Scientist: The target is the large ribosomal subunit protein uL18 from Mycoplasmoides genitalium, possibly one domain of it: MTRNDKRRIRHKRIVKKIRLTNLNNRVVLIVIKSLKNISVQAWDFSKNVVLTSSSSLQLKLKNGNKENAKLVGMDIATKLIKLNQKDVVFDTGGSKYHGRIAALAEGARAKGLNF
The starting binder is a nanobody, numbered sequentially along its chain: QVQLVESGGGLVQAGDSLRLSCAASGRTSSIYAMAWFRQAPGKEREFVAAILRYSGYTYYADSVRGRFTISKDNAKNTVNLRMNSLKSEDTAIYYCAAFDPGDPDSREPGQPIVYWGQGTQVTVSS

Backbone model:
Amino acid sequence: MTRNDKRRIRHKRIVKKIRLTNLNNRVVLIVIKSLKNISVQAWDFSKNVVLTSSSSLQLKLKNGNKENAKLVGMDIATKLIKLNQKDVVFDTGGSKYHGRIAALAEGARAKGLNF
Amino acid sequence: QVQLVESGGGLVQAGDSLRLSCAASGRTSSIYAMAWFRQAPGKEREFVAAILRYSGYTYYADSVRGRFTISKDNAKNTVNLRMNSLKSEDTAIYYCAAFDPGDPDSREPGQPIVYWGQGTQVTVSS
Repeated sequence: MTRNDKRRIRHKRIVKKIRLTNLNNRVVLIVIKSLKNISVQAWDFSKNVVLTSSSSLQLKLKNGNKENAKLVGMDIATKLIKLNQKDVVFDTGGSKYHGRIAALAEGARAKGLNF
Repeated sequence: QVQLVESGGGLVQAGDSLRLSCAASGRTSSIYAMAWFRQAPGKEREFVAAILRYSGYTYYADSVRGRFTISKDNAKNTVNLRMNSLKSEDTAIYYCAAFDPGDPDSREPGQPIVYWGQGTQVTVSS
């Protein structure tokens, strides 16, 4: 890898971060969880509204495990696609991208969300 | 359960800069985002800027993009708004807001809690 390639890569990372931090009012998916359930809200901060939401409890699932988290992800994506919102920001709330949160993200991507 | 206290407002001239601060206290551990809104006389409250607590991702209204910068200090549970190149149309009461997605065990997951401060006046004279 040349010095020019390293500079180009660093510049690309800076541009990508600026784009992510100053996105064009993209919907933000905010995931919250407990021992019993997992929930997701789709926020539009520019309008101060939650556009739609989903949860393991709302779907009448037994719990918020990984399998059910994937179903929650699929549900929020289906709802957002119907609202013509395909490009979103996925916020883990400081949690690692792992386990139930990753499963929810997999479900959302499987149903067409881009993030 | 969450209290927000704004500070830093005042009277300034067009072209000046001003820095607003908002301190959050109480049960702040579930706050996932903080924001600034403003309301000019005779107008509806409008979004100014927001910042996500953990990622630091920022949002700006088009009218302030490039002039205003939102930042956070998680250790002090504060959010700041640096306002540069102020214009008379920036005159408004500026409100701090904090967003709590609520209980993940709620039957109504689309009903987050939003906390508001009392506001601080910013007046920009020509």
Where on the target does it sit?

Colleague: Mostly on a sheet with a greasy centre. The target's I30, I32, W43, F45 and V50 supply the hydrophobic surface. Around it lie polar N24 and N25, a loop edge with S34, K36 and N37, and a turn holding D91, G93 and G94. In the starting model, the binder's Y32 (CDR1) rests on I30, its Y59 (CDR2) covers N25 and V28, and its CDR3 brings F99 to W43 and F45, and D105 to S34 and N37. Both the structures and the verdicts here are computed, not measured: each change is judged by comparing a structure prediction model's interface scores.

Scientist: The first candidate is M34T+T58E+D105L, touching CDR1, CDR2 and CDR3. How does it fare?

Colleague: It is predicted to be strongly harmful, so the start remains the current lead. In the lead, D105 hydrogen-bonds to the target's S34 and N37, T58 only grazes L23, and M34 has no steady contact. L105 cannot replace those hydrogen bonds, which may contribute. However, the model settles on no reliable placement for the trio, so the share of each change stays unknown.

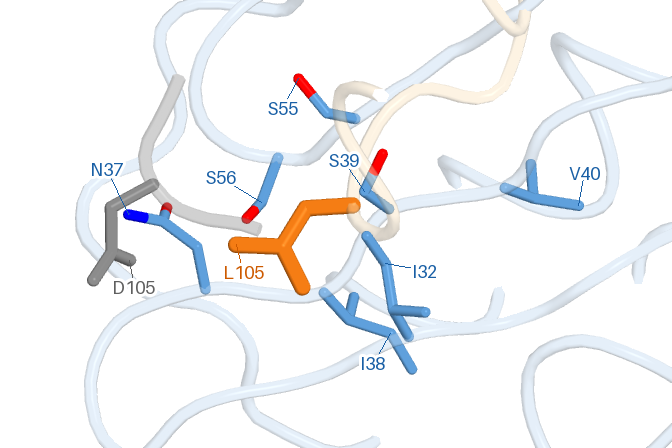
Close-up of D105L laid onto the earlier design's pose, with the old side chain gray, the new one orange and target residues including N37 and S39 blue. Only one of the repeated predictions is pictured each time, with dashes for its possible hydrogen bonds; the text goes by what most predictions agree on, which may be fewer bonds.

Scientist: Next is Y59N, a single change in CDR2. What does the calculation say?

Colleague: It is favored, and N59 is carried forward into the current lead. Y59 touches the target's N25 and V28; N59 keeps only N25. Nearby, the binder's L52 and Y57 now reach V28, and A50 meets F45. A plausible reading is that a smaller, polar side chain suits polar N25 while its neighbours cover the greasy surface.

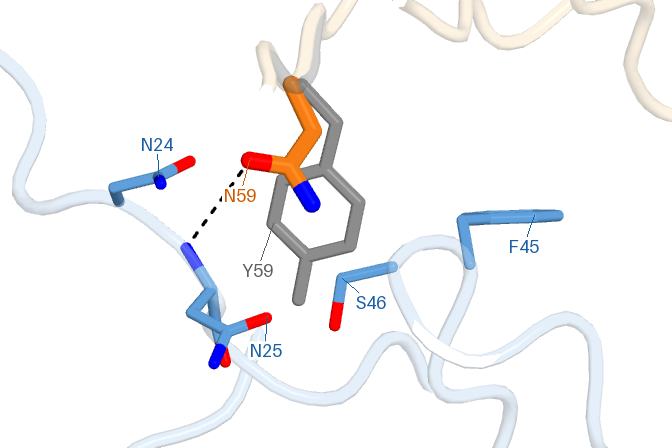
Close-up of Y59N, with the old binder laid onto the new pose, near target residues N24, N25, F45 and S46.

Scientist: Then P101L+D105W, both in CDR3. Does the larger surface pay?

Colleague: No, the pair is predicted to be far worse, and the lead stands. W105 spreads over the target from I32 to S39 and onto L57, but the hydrogen bonds from D105 to S34 and N37 are gone. L101 keeps its backbone bond to Q41 and loses I30's neighbour I32. The whole placement shifts too, and A50, L52 and P104 each lose a contact. More contact evidently doesn't guarantee a better prediction; losing the acidic group's polar bonds may be part of the cost.

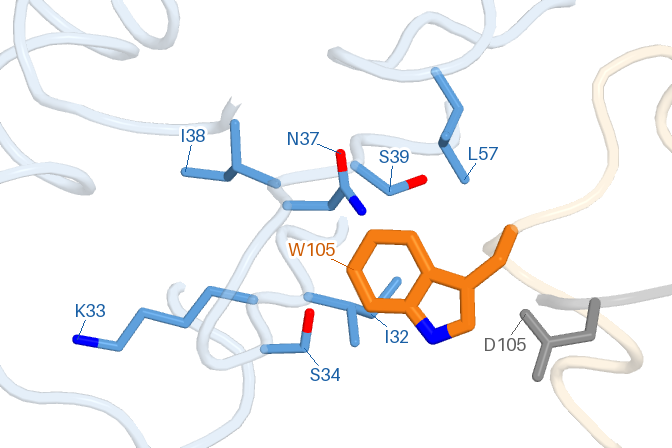
Close-up of D105W, with the old binder laid onto the new pose, near target residues K33, S34, N37 and L57.

Scientist: What about D100M+D105W, again in CDR3?

Colleague: This pair is strongly disfavored by the calculation, and nothing is carried forward. W105 again covers the stretch from I32 to S39 plus L57, in place of D105's hydrogen bonds to the target's S34 and N37. D100 only grazes W43, and M100 has no steady contact. P101 loses its backbone bond to Q41, although P104 gains one to S39. The loss of D105's polar bonds again fits the result, but the two changes aren't separated.

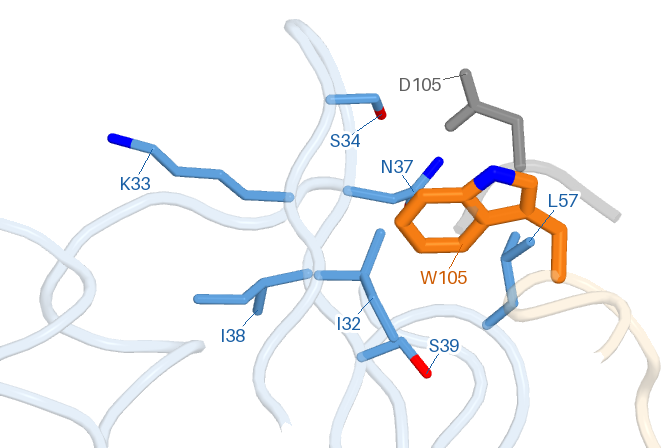
Close-up of D105W near target residues K33, S34, N37 and L57.

Scientist: The next candidate is N59Y+P104T, one change in CDR2 and one in CDR3. What happens?

Colleague: It is predicted to be much worse than the current lead, which keeps N59 and P104. P104 lies against the target's I32, K33 and S34, and N59 against N25. No dependable placement emerges for the variant, so there are no new contacts to compare. Y59 is simply the starting residue, so the size of the drop may owe something to P104T, though this pair can't prove it.

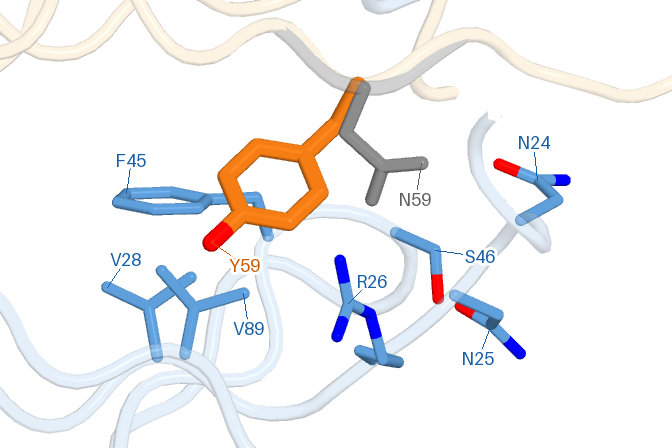
Close-up of N59Y laid onto the earlier design's pose, near target residues N24, N25, V28 and F45.

Scientist: How about Y32I+A33V+F99W, two changes in CDR1 and one in CDR3?

Colleague: The trio is predicted to be harmful, and the lead is unchanged. I32 keeps the target's I30 and G93 but drops I32, while V33 holds F45 just as A33 does. W99 stays on W43 and gains a hydrogen bond to N48, yet gives up F45. One possible reason is that the bulkier tryptophan fills this greasy spot less well than phenylalanine, but three changes moved together.

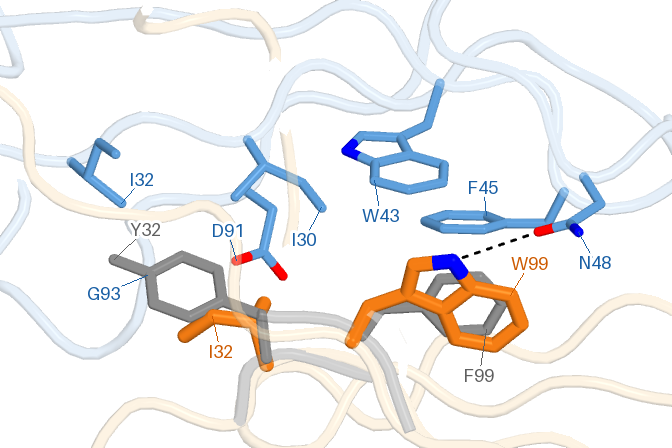
Close-up of Y32I and F99W near target residues I30, W43, F45, N48 and G93.

Scientist: And G56D+Y57K+D105S, with two changes in CDR2 and one in CDR3?

Colleague: It is strongly disfavored, so none of the three is kept. Residue 56 has no steady target contact before or after. Y57 touches the target's V28 and V89; K57 trades V28 for L23. S105 merely brushes L57, where D105 bonded to S34 and N37. Serine lacks aspartate's charge, which may matter beside those polar residues, but the effect can't be assigned to one change.

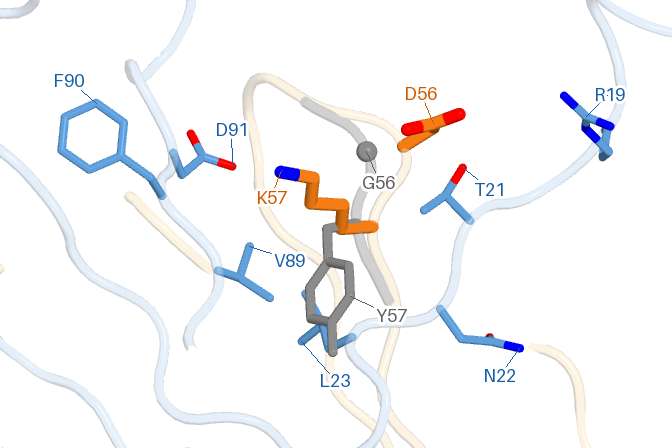
Close-up of Y57K and G56D near target residues L23, V89 and D91.

Scientist: Now P101Q+G110L+P112V, all in CDR3. Better or worse?

Colleague: Worse, by prediction, and the current lead stays. P101 sits on the target's I30 and I32 and makes a backbone hydrogen bond to Q41. Q101 keeps only I32. L110 gains a contact with S53, and V112 holds W43 and V50 just as P112 does. Polar glutamine is probably a weaker match for the two isoleucines, though its share of the loss isn't isolated.

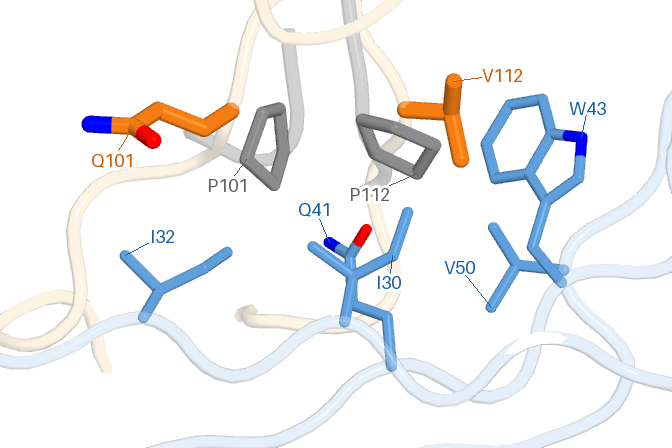
Close-up of P112V and P101Q near target residues I30, I32, Q41, W43 and V50.

Scientist: Y32R comes next, alone in CDR1. Does a positive charge work there?

Colleague: Not in this background: the change is predicted to be strongly harmful, and Y32 stays. Y32 touches the target's I30, I32 and G93, while R32 finds no steady contact, and the nanobody takes a different placement. Losing the aromatic contact fits the drop, though the contacts don't say why the placement moves.

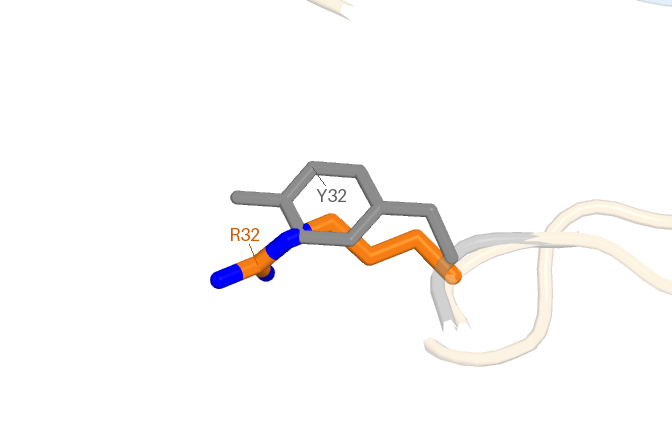
Close-up of Y32R, with the old binder laid onto the new pose and no target residue close enough to be drawn.

Scientist: What does F99I do, as a single change in CDR3?

Colleague: It is predicted to be harmless, with no real difference from the lead, so F99 is kept. I99 still touches both W43 and F45 on the target, as F99 does. Both side chains are hydrophobic, which probably explains why the swap is tolerated.

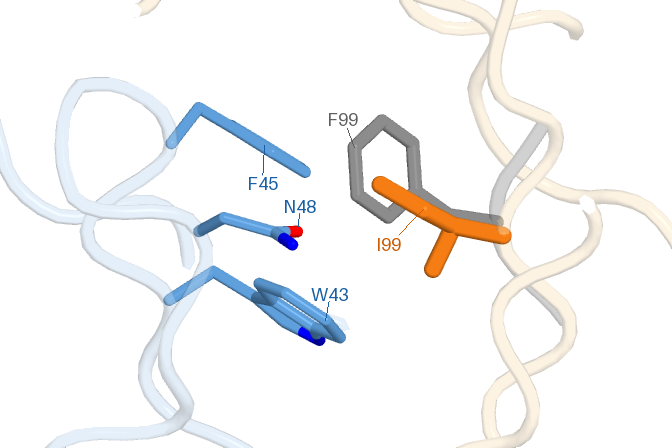
Close-up of F99I near target residues W43, F45 and N48.

Scientist: Next, Y32T+D100Y+P112Y, one change in CDR1 and two in CDR3. Where does that land?

Colleague: About level with the current lead, which is therefore unchanged. T32 keeps the target's I30 but loses I32 and G93. Y100 only skims W43, as D100 does, and Y112 still covers W43 and V50. The binder's S55 loses a hydrogen bond to D91, while Q111 gains a backbone bond to Q41. Those gains and losses may offset each other, but the contacts don't settle it.

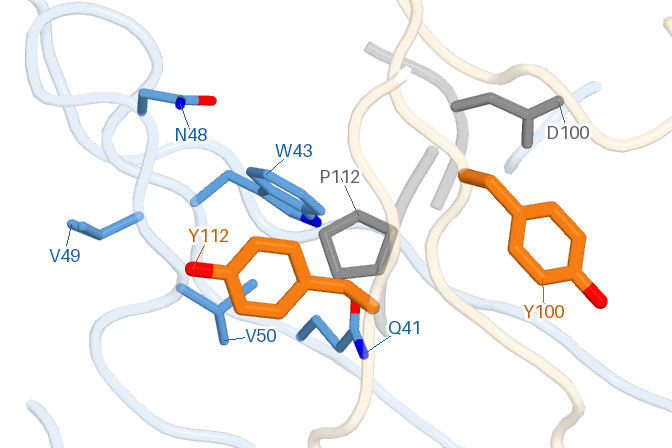
Close-up of P112Y and D100Y near target residues Q41, W43 and V50.

Scientist: Then L52T+N59T, both in CDR2. What is the verdict?

Colleague: The pair is favored, and both changes are carried forward, making T52 and T59 part of the lead. T59 hydrogen-bonds to the target's N24 and N25, including N25's backbone, where N59 only touched N25. T52 keeps V28 and F45 but lets go of D91. Y57 also gains R26 and a bond to N25's backbone, and S55 gains a backbone bond to D91. Small polar threonine seems to suit the asparagines, although the pair doesn't show which change helps.

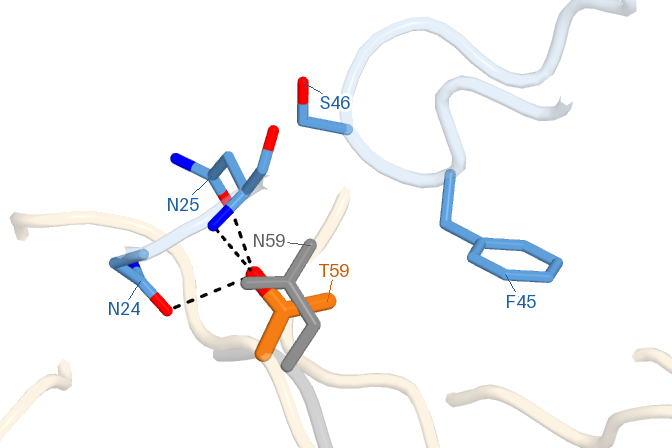
Close-up of N59T near target residues N24, N25, F45 and S46.

Scientist: How does T59Y+R107E compare, with one change in CDR2 and one in CDR3?

Colleague: It is predicted to make no meaningful difference, so T59 and R107 remain. Y59 gives up the hydrogen bonds to the target's N24 and N25, but lies on N25, R26 and F45 and bonds to R26's backbone. Residue 107 has no steady contact either way. The larger aromatic contact may compensate for the lost bonds.

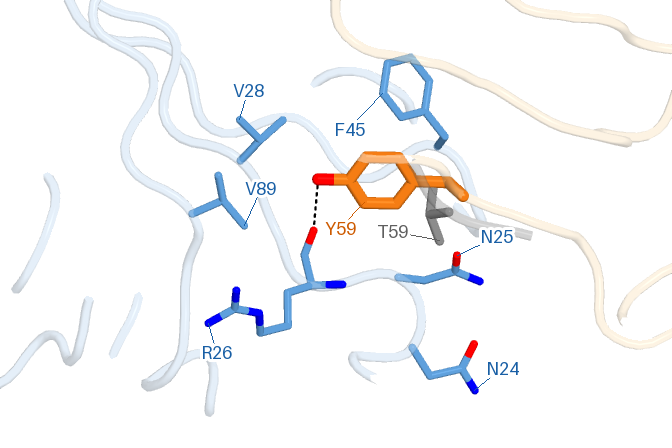
Close-up of T59Y near target residues N24, N25, R26 and F45.

Scientist: And R53K+T59N+S106Y, two changes in CDR2 and one in CDR3?

Colleague: Harmless by prediction, but no gain, so the lead doesn't move. N59 still touches the target's N25 without T59's hydrogen bonds, and Y57 loses its bond to N25's backbone. K53, like R53, has no steady contact, and Y106 only skims L57, as S106 does. The contacts alone would suggest a loss, and they don't explain why none appears.

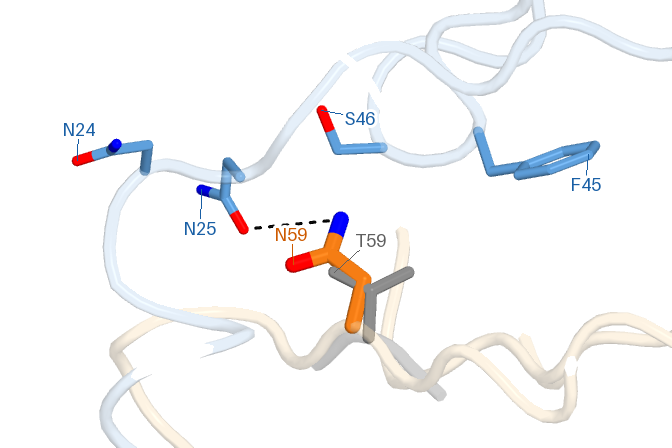
Close-up of T59N near target residues N24, N25, F45 and S46.

Scientist: Now Y32R+S106Y+E108R, one change in CDR1 and two in CDR3. Does the arginine behave differently here?

Colleague: Yes, the trio is predicted to be helpful, and all three changes join the lead. R32 keeps the target's I30 and G93, forms a salt bridge with D91, and hydrogen-bonds to the backbones of V31 and D91. Y106 still only grazes L57, and R108 has no steady contact. Opposite charges at R32 and D91 are a likely contributor. Yet Y32R alone lost its contacts in the earlier lead, which had L52 and N59, so the setting matters, and the partners' share is unresolved.

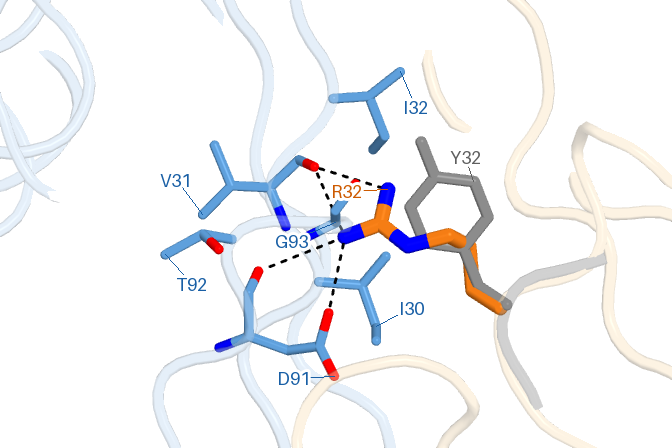
Close-up of Y32R near target residues I30, V31, D91 and G93.

Scientist: What about F99Y, alone in CDR3?

Colleague: It is strongly disfavored by the calculation, and F99 stays. Y99 has no steady target contact, whereas F99 holds W43 and F45. The placement shifts, and T59 loses its bond to N24's backbone. Tyrosine's added polar group may sit poorly against this hydrophobic patch.

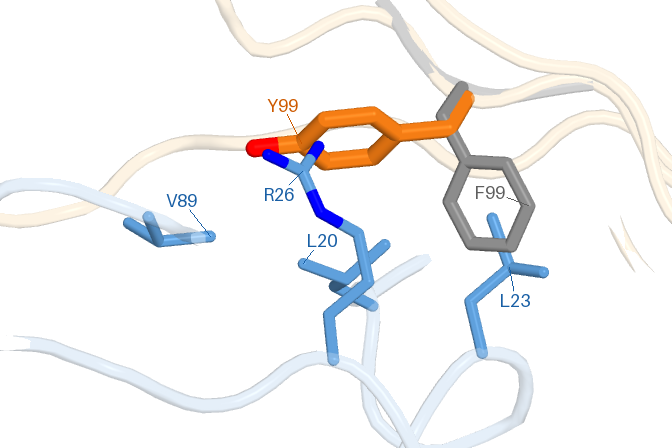
Close-up of F99Y, with the old binder laid onto the new pose, near target residues L20, L23, R26 and V89.

Scientist: Next is T59N+D105Y+V114L, one change in CDR2 and two in CDR3. What does it do?

Colleague: It is predicted to be harmful, so the lead keeps T59, D105 and V114. Y105 moves onto the target's L57, abandoning D105's hydrogen bonds to S34 and N37 and its contact with K36. N59 bonds to N25 instead of N24's backbone, and L114 gains N48. Losing the acid beside a lysine is a reasonable suspect, but not an isolated one.

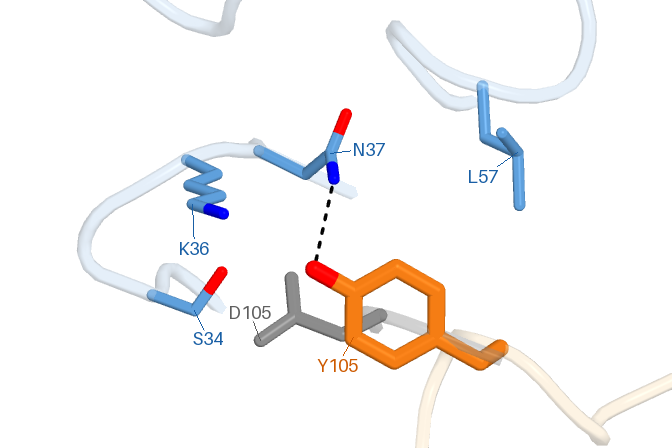
Close-up of D105Y near target residues S34, K36, N37 and L57.

Scientist: And R32Y+T52L+Y57S, one change in CDR1 and two in CDR2?

Colleague: That trio is predicted to be far worse, and none of it is adopted. Y32 hydrogen-bonds to the target's D91 and to G93's backbone, but the salt bridge is gone. L52 swaps V28 for L23, F45 and D91. S57 reaches T21 and L23, giving up R26, V28 and V89. Replacing a broad aromatic with small serine may contribute, as may the lost charge pairing; the trio can't divide the blame.

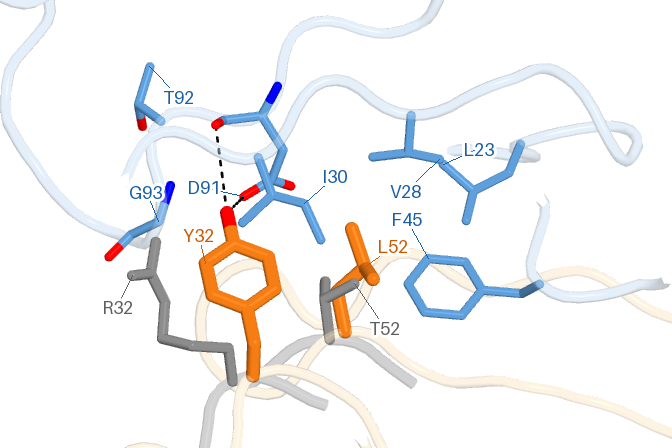
Close-up of R32Y and T52L near target residues L23, V28, F45, D91 and G93.

Scientist: Which design is the overall best, then?

Colleague: The lead from Y32R+S106Y+E108R, which also carries L52T and, at position 59, threonine in place of the original tyrosine. It is predicted to be far better than the start, with a confidently modelled interface. Whether it really binds is unknown.
Final design: QVQLVESGGGLVQAGDSLRLSCAASGRTSSIRAMAWFRQAPGKEREFVAAITRYSGYTTYADSVRGRFTISKDNAKNTVNLRMNSLKSEDTAIYYCAAFDPGDPDYRRPGQPIVYWGQGTQVTVSS

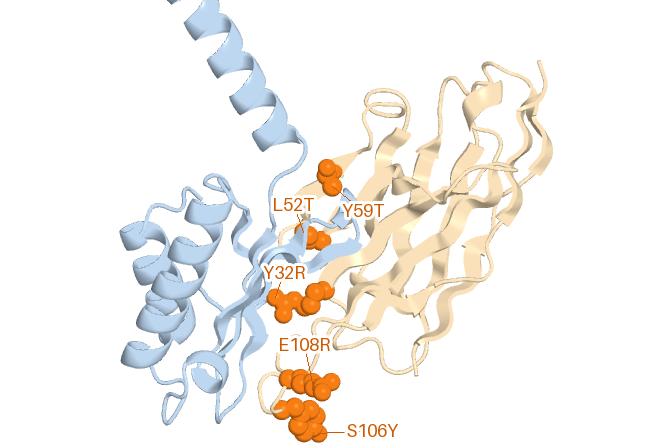
The whole final complex, with the target pale blue, the binder pale orange, and the side chains that differ from the start as orange spheres.

Scientist: So what does this target want from a binder?

Colleague: The predictions favor a hydrophobic side chain at 99, against the target's W43 and F45. Phenylalanine and isoleucine rank alike there, tyrosine alone is strongly disfavored, and tryptophan appears only in a harmful trio.

At 105, they favor keeping aspartate, facing S34, N37 and K36. Leucine, tryptophan, serine and tyrosine all appear in candidates that fall, though always with other changes.

Position 59, beside N24 and N25, is more forgiving. Asparagine beats tyrosine in the one isolated test, and threonine arrives in a helpful pair, but later groups restoring either older residue can rank level.

At 32, arginine can pair with D91, but only the right setting seems to allow it: alone in an earlier lead it is strongly harmful. Threonine there is tolerated within one trio.

More tentatively, the predictions favor keeping Y57 against V28 and V89, and prolines at 101 and 104 along I30, I32 and K33. Every replacement tried at those three positions sits in a losing group. Position 112 looks looser, since tyrosine is tolerated in one group.

What to avoid, then, is a polar group at 99, the loss of the acid at 105, and the assumption that more contact means a better design. The tryptophans at 105 touch more of the target and still rank far lower.